# Fitting two helices to a multidrug transporter

How do you grip a greasy surface that has charges and exposed backbone along its edges? That is the problem at this site on a multidrug transporter from Alphaproteobacteria. Our binder has 68 residues and meets it with two helices.

The target: MAAALFSLAAGPATAASFLVHIHTGPDNPTEAALGFLVAMTAQKDGNTVTMFLAGDGASLITDAALSSVVGKGTGKLRDSFDALSKGGARIYISGNSAKTRNITDADLVGKPAEFATPDKLVELAAAADVVLSY

The starting binder: QPFRPYPFPAEDLPSDSESPEGAVRRVLRYVKRVAAASEAAGGGSAAARENRRNAYRFAQRLLEDFFQ

The predicted pose of the binder on its target:
Amino acid sequence: MAAALFSLAAGPATAASFLVHIHTGPDNPTEAALGFLVAMTAQKDGNTVTMFLAGDGASLITDAALSSVVGKGTGKLRDSFDALSKGGARIYISGNSAKTRNITDADLVGKPAEFATPDKLVELAAAADVVLSY
Amino acid sequence: QPFRPYPFPAEDLPSDSESPEGAVRRVLRYVKRVAAASEAAGGGSAAARENRRNAYRFAQRLLEDFFQ
């Protein structure tokens, strides 16, 4: 007789929608990489993840930042970014922050990223189940 | 009705023996429970929004301090 294995554990955890808002830039690499690590971990657990990069955090989309930012204990920004991109995360960059930092469409080529306005941030925050800022 | 924050359970505190992703995952479980509890309580009230904000800020700081 084959024994049926009955699990009393609940089914998979319910997916949530996350907005991870980043305003920490490359000059604080541990916190910047932490924000991306948080986003990546949420996505790997089956949640949807949207990111909004503003202020100094807008610079994290650049190849220079992606190749150089490593956080103490929080890992390489490149690794978290690659995982988030592969997993289908959407990344918004503040248009005003990008303009003042000379971040252009060229920096977004091949990345799941687009420029956005403050109205978009408000829309995303209102729709998300969880909003975290780093 | 009095404001009641969502306490952080001691069993969910990150430990030094965990991977970085494991530590993050523990804190993310907490914020998901807060979001779910807030929704169940009619999450549009000012009290529910304030409680969520406080819990998310605590979770953010907990992870910042953990990786210091």

Every structure and binding effect here is computed, and none is measured. Each step alters the reference, our best design so far, and is compared with it. Residues belong to the binder unless I assign them to the target.

## 1. Q60L

Q60, on helix 2, lies against target L132, S133 and Y134 and hydrogen-bonds to the backbone of that S133. The Q60L variant is predicted to bind far more weakly than the reference.

Leucine still touches target L132 and Y134, but its side chain cannot hydrogen-bond. Y56 also loses its bond to the backbone of target D129. This strand probably needs a polar partner.

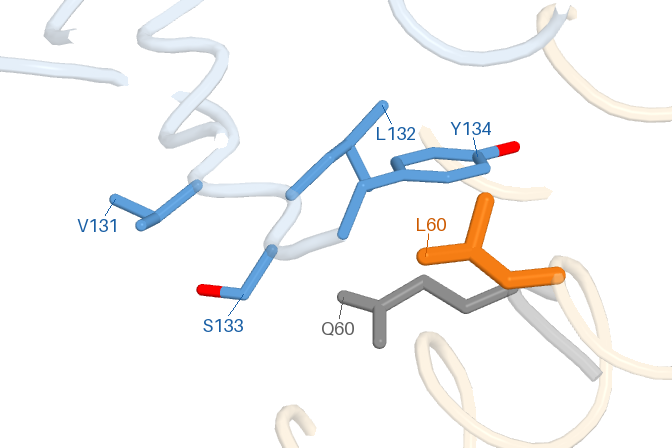
Q60L beside target L132, S133 and Y134, with the old side chain gray, the new one orange and the target blue. The close-ups each come from a single predicted structure, whose polar contacts are dashed; a bond that most other predictions lack is treated as absent in the text.

## 2. E64D

E64, on helix 2, touches target Y134 and E31, whose negative charge it shares. After E64D, the predicted affinity is about the same.

The shorter aspartate gives up the packing but stays near target E31, so the repulsion likely persists.

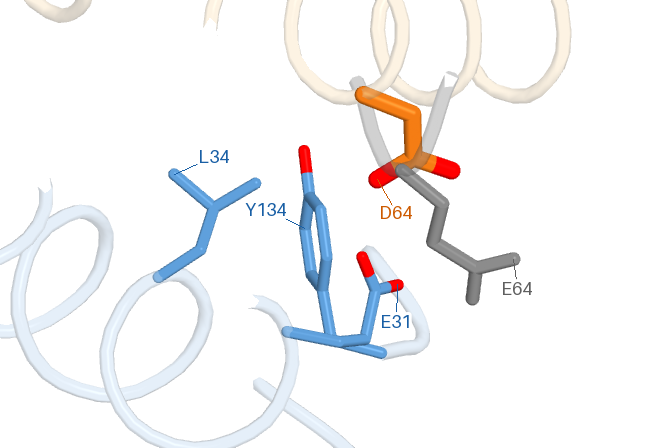
E64D with target E31, L34 and Y134.

## 3. E21L/K32R

On helix 1, E21 touches target M40 and forms a salt bridge with target K44. K32 contacts target A16 and F18 and hydrogen-bonds to target N47 and the T14 backbone. If E21L/K32R is introduced, binding is expected to weaken sharply.

R32 keeps the lysine's contacts, whereas L21 touches only target T41, and V31 slips off target F18. I suspect the lost salt bridge, though neither change is tested alone.

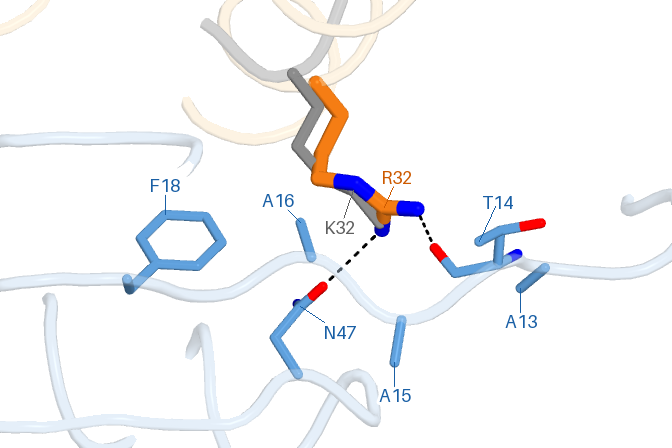
K32R with target T14, A16, F18 and N47.

## 4. E21R/E64D

Now we reverse the charge paired with target K44 and again shorten the acid beside target E31. After E21R/E64D, the binder is predicted to hold on far more loosely than the reference.

R21 only grazes target M40 and T41. Since E64D alone makes little difference, the likely cause is putting a positive charge where target K44 had an acidic partner.

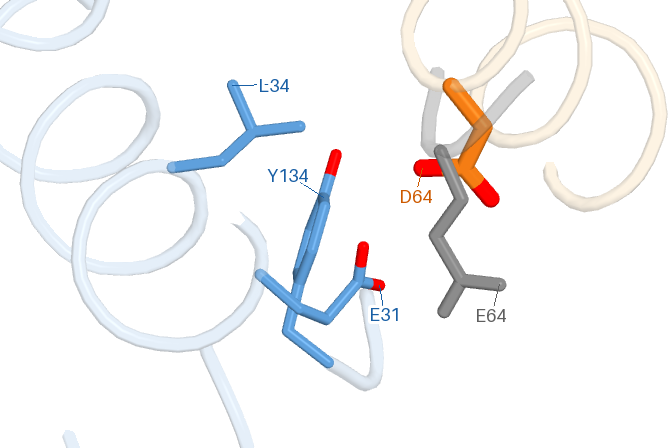
E64D, made alongside E21R, with target E31, L34 and Y134.

## 5. Y56W

Y56, on helix 2, rests on target V130 and L132 and hydrogen-bonds to the backbone of target D129. Swapped into the reference, Y56W impairs modelled binding.

Tryptophan touches target F18 and V130 but makes no backbone bond, and L28 loses contact with target F18. The larger ring seems a poorer fit.

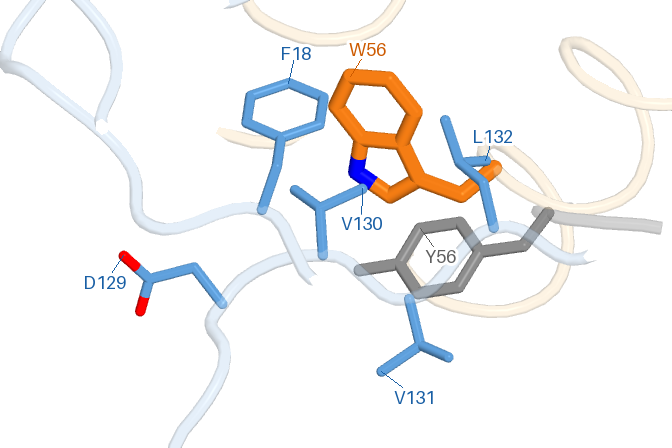
Y56W with target F18, D129, V130 and L132.

## 6. A47E

A47, on helix 2, has no lasting contact with the target. Predicted binding after A47E is better than that of the reference, so we carry this change forward.

The glutamate makes no lasting contact either, leaving the gain unexplained by the interface. An effect on the binder's own helix is possible.

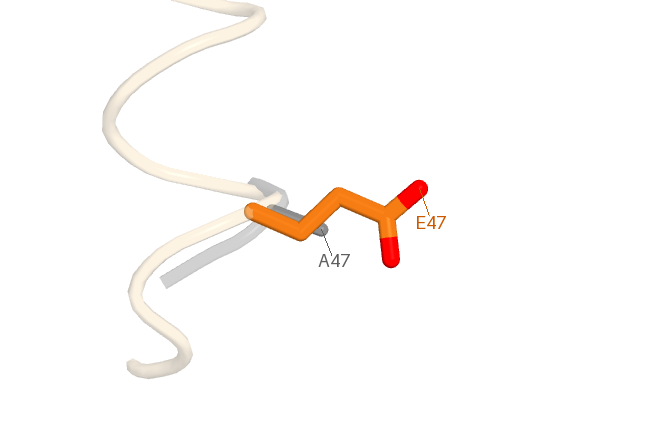
A47E, with the old binder laid onto the new pose and no target residue close enough to draw.

## 7. A35L

A35, on helix 1, just brushes target D129 and V130. The A35L variant is expected to bind on par with the reference.

Leucine settles against target D129, while L28 loses target F18. The gain and loss may cancel, and we keep alanine.

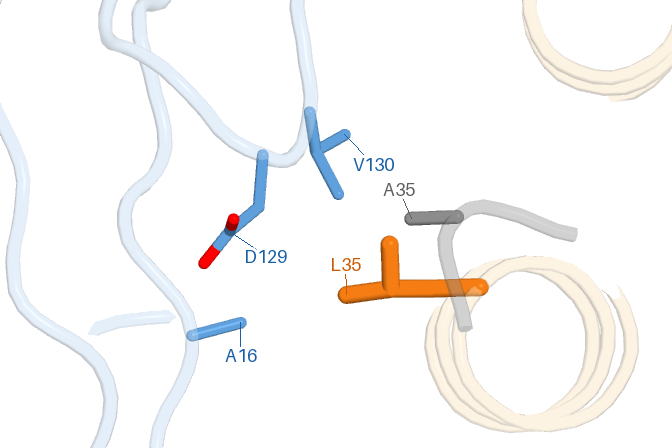
A35L with target A16, D129 and V130.

## 8. Q60S/E64R

We return to Q60, bonded to the backbone of target S133, and E64, beside the like-charged target E31. After Q60S/E64R, the computed affinity is higher, and this design, which includes A47E, becomes the reference.

Serine keeps that bond and adds a backbone hydrogen bond with target Y134. Arginine turns repulsion into a salt bridge with target E31. Y56 gains packing on target D129 and V131, although L63 leaves target L34. Both changes make chemical sense, but we cannot divide the credit.

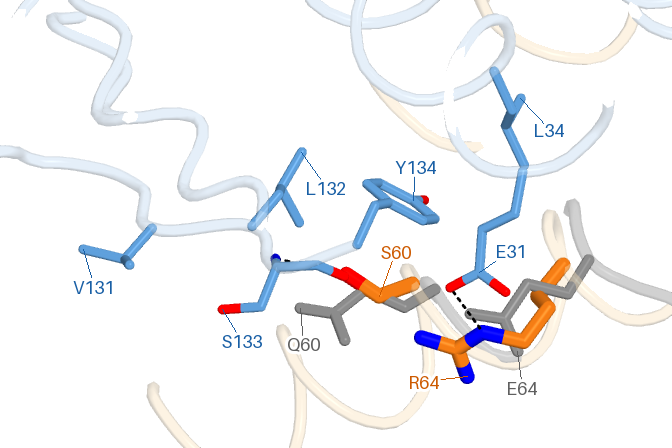
Q60S/E64R with target E31, S133 and Y134.

## 9. Y56E

Y56 now lies along target D129, V130 and V131, still bonded to the first one's backbone. If Y56E is introduced, binding is expected to weaken.

Glutamate bonds to the backbone of target V131 instead, and both L28 and V31 lose target F18. Removing the ring may unsettle the hydrophobic patch.

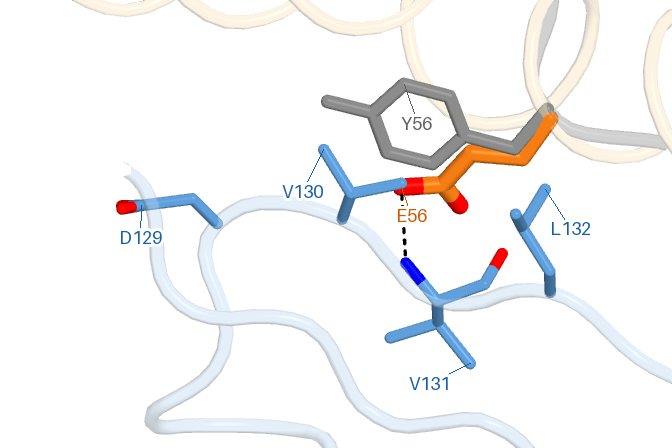
Y56E with target D129, V130 and V131.

## 10. V31A/Y56E

We replace the same tyrosine and also trim V31, which sits on helix 1 against target F18 and V130. After V31A/Y56E, the binder is predicted to hold on about as tightly as the reference, which stays in place.

A31 touches only target V130, and E56 bonds as before. R52 now hydrogen-bonds to the backbone of target D129, and A35 packs against that residue. Compared with step 9, V31A appears to offset Y56E, perhaps by letting the helices reseat.

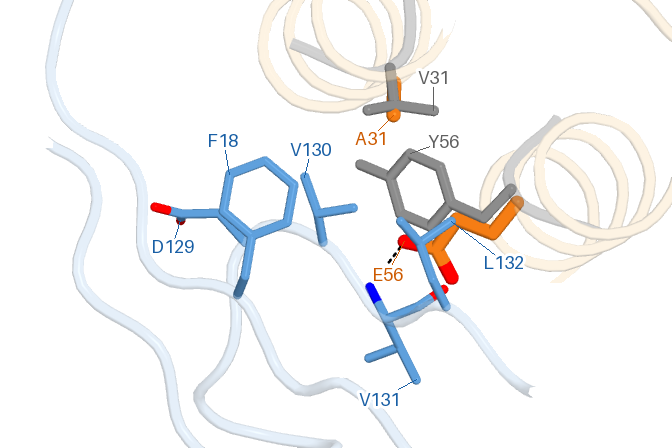
V31A/Y56E with target F18, D129, V130 and V131.

## 11. A35L

A35 still skims target D129 and V130, but the reference now carries S60 and R64. Swapped in here, A35L leaves modelled binding essentially unaltered.

Leucine again reaches target D129, but E39 comes near that like charge, and L28, K32 and Y56 each shed a contact. Extra bulk seems merely to trade contacts.

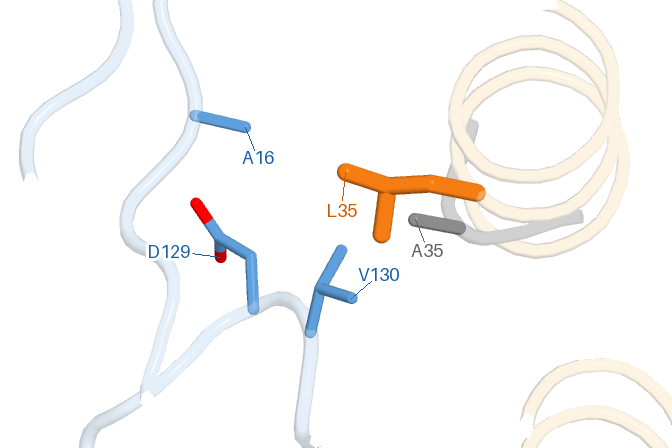
A35L in the updated reference, with target A16, D129 and V130.

## 12. R33Y

R33, on helix 1, makes no persistent contact with the target. Predicted binding after R33Y is on par with that of the reference.

Tyrosine finds no partner on the target either, which probably explains the indifference. We keep arginine.

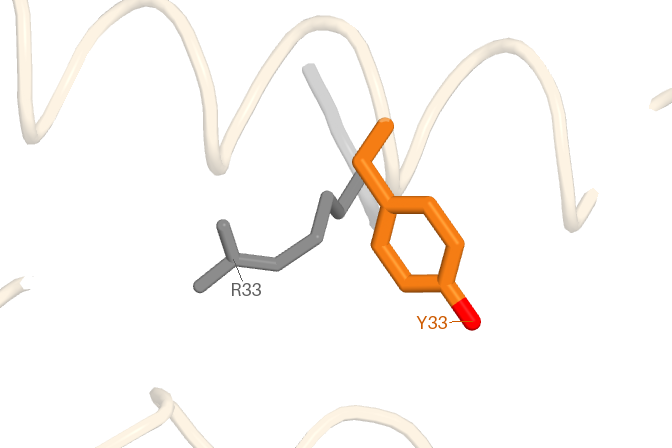
R33Y, with no target residue close enough to draw.

## 13. A35L/Y56E

Here we enlarge A35, near target D129, and replace Y56, bonded to that residue's backbone. The A35L/Y56E variant is predicted to bind more weakly than the reference.

L35 touches target D129 and E56 bonds to the backbone of target V131, but L28 and V31 again lose target F18. This resembles Y56E alone, so leucine apparently offers no rescue.

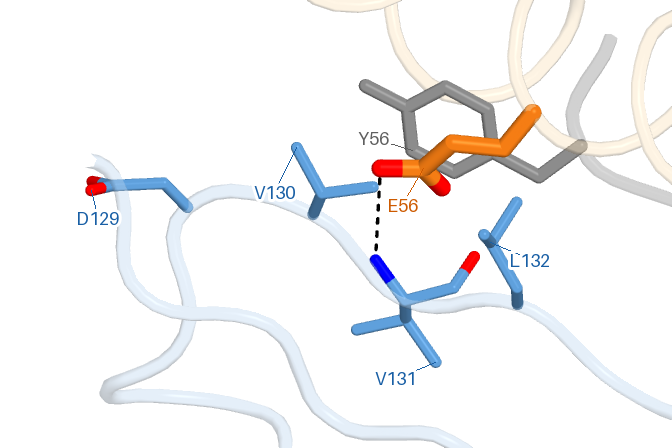
Y56E, made alongside A35L, with target D129, V130, V131 and L132.

## 14. V34A

V34, on helix 1, has no sustained contact with the target. After V34A, the predicted affinity is lower.

Alanine has none either, so target contacts do not explain the loss. Valine may support the binder's own fold.

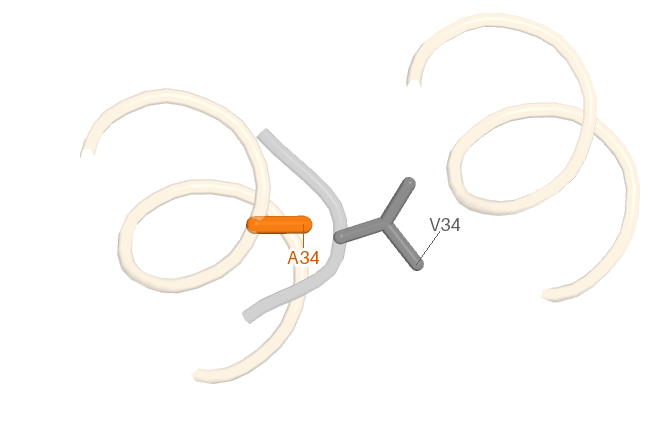
V34A, with no target residue near enough to show.

## 15. E21V/Y56D

E21 pairs with target K44, and Y56 covers target D129 through V131. If E21V/Y56D is introduced, binding is expected to weaken.

Valine forms no salt bridge and scarcely reaches the target helix. Aspartate bonds to the backbone of target V131, and V31 loses target F18. New bonds from R53 to the backbone of target A125 and A128 apparently cannot compensate. Either change could be responsible.

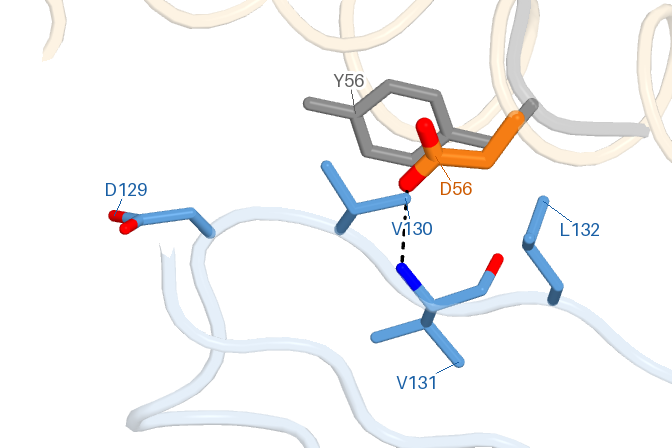
Y56D with target D129, V130 and V131.

## 16. K32W/A59M

K32 touches target F18 and bonds to target T14 and N47, while A59, on helix 2, lightly contacts target L132 and Y134. After K32W/A59M, the binder is predicted to hold on far more loosely than the reference.

No reliable bound arrangement emerges, so there are no new contacts to interpret. Crowding by either larger side chain is only a guess.

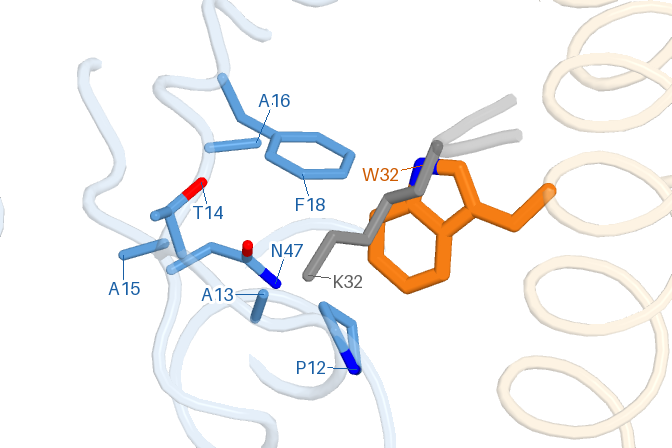
K32W in an uncertain pose, with target T14, F18 and N47.

## 17. R25E/R64L

R25, on helix 1, touches target T41 and forms a salt bridge with target D45, while R64 pairs with target E31. Swapped into the reference, R25E/R64L severely impairs modelled binding.

E25 now faces a like charge, and L64 touches target E31 and L34 without any charge pairing. S60 also loses its bond to target S133. Breaking both bridges probably explains the drop, in unknown shares.

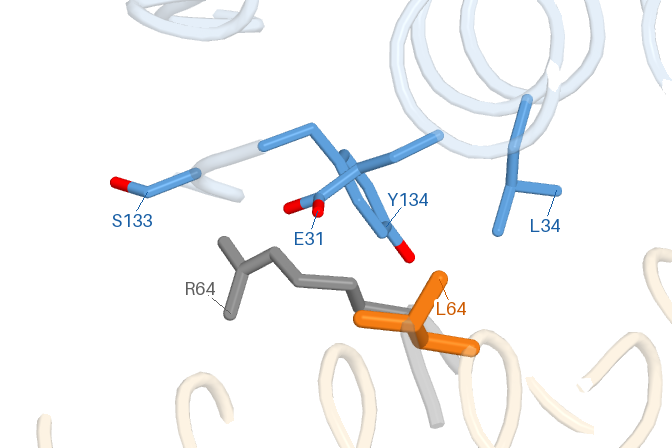
R64L with target E31, L34, S133 and Y134.

## 18. K32L

This time we change K32 alone, with its packing on target F18 and its bonds to target T14 and N47. Predicted binding after K32L is on par with that of the reference, so lysine stays.

Leucine keeps only the contact with target F18. That packing may matter more here than the hydrogen bonds.

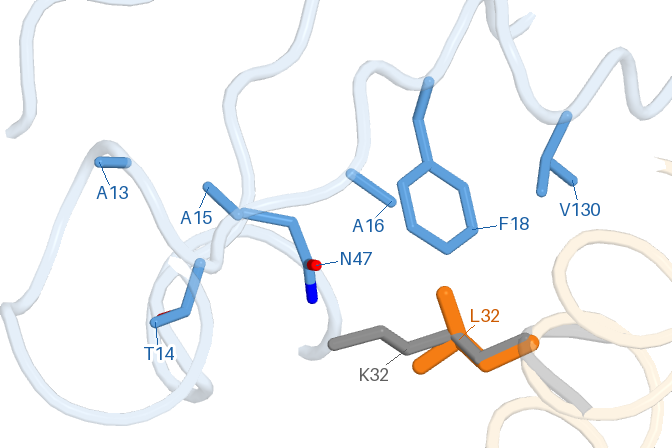
K32L with target T14, F18 and N47.

## What the predictions favor

The best design comes from step 8 and carries A47E/Q60S/E64R. It is predicted to bind far better than the start, with a confidently modelled interface.

The final binder: QPFRPYPFPAEDLPSDSESPEGAVRRVLRYVKRVAAASEAAGGGSAEARENRRNAYRFASRLLRDFFQ

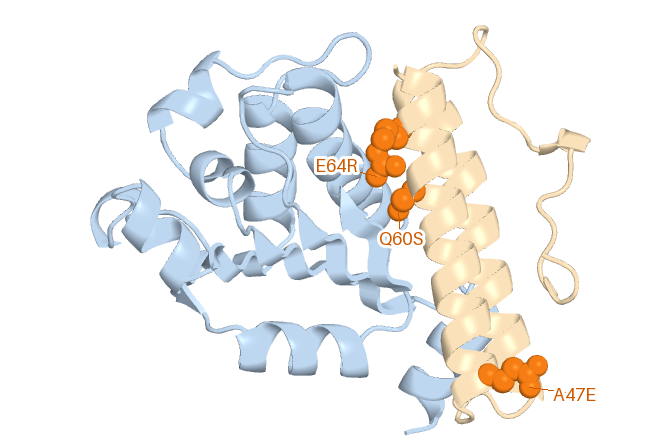
The final complex, with the target pale blue, the binder pale orange and the changed side chains as orange spheres.

The predictions favor a hydrophobic center edged with complementary charges. V24, L28 and V31 cover target L37, V38, F18 and V130, while F67 rests on target L34, G73 and T74, though of these binder residues only V31 is varied. Around them, the favored pattern is an acid at 21 for target K44, and arginines at 25 and 64 for target D45 and E31.

Along the target's terminal strand, the predictions favor a hydrogen-bonding side chain such as serine at 60 and tyrosine at 56, where glutamate breaks even only alongside V31A. Position 32 accepts lysine or leucine against target F18. Away from the interface, they favor V34 and E47.

The things to avoid are broken salt bridges, leucine at 60, tryptophan at 56, and the bulky pair K32W/A59M.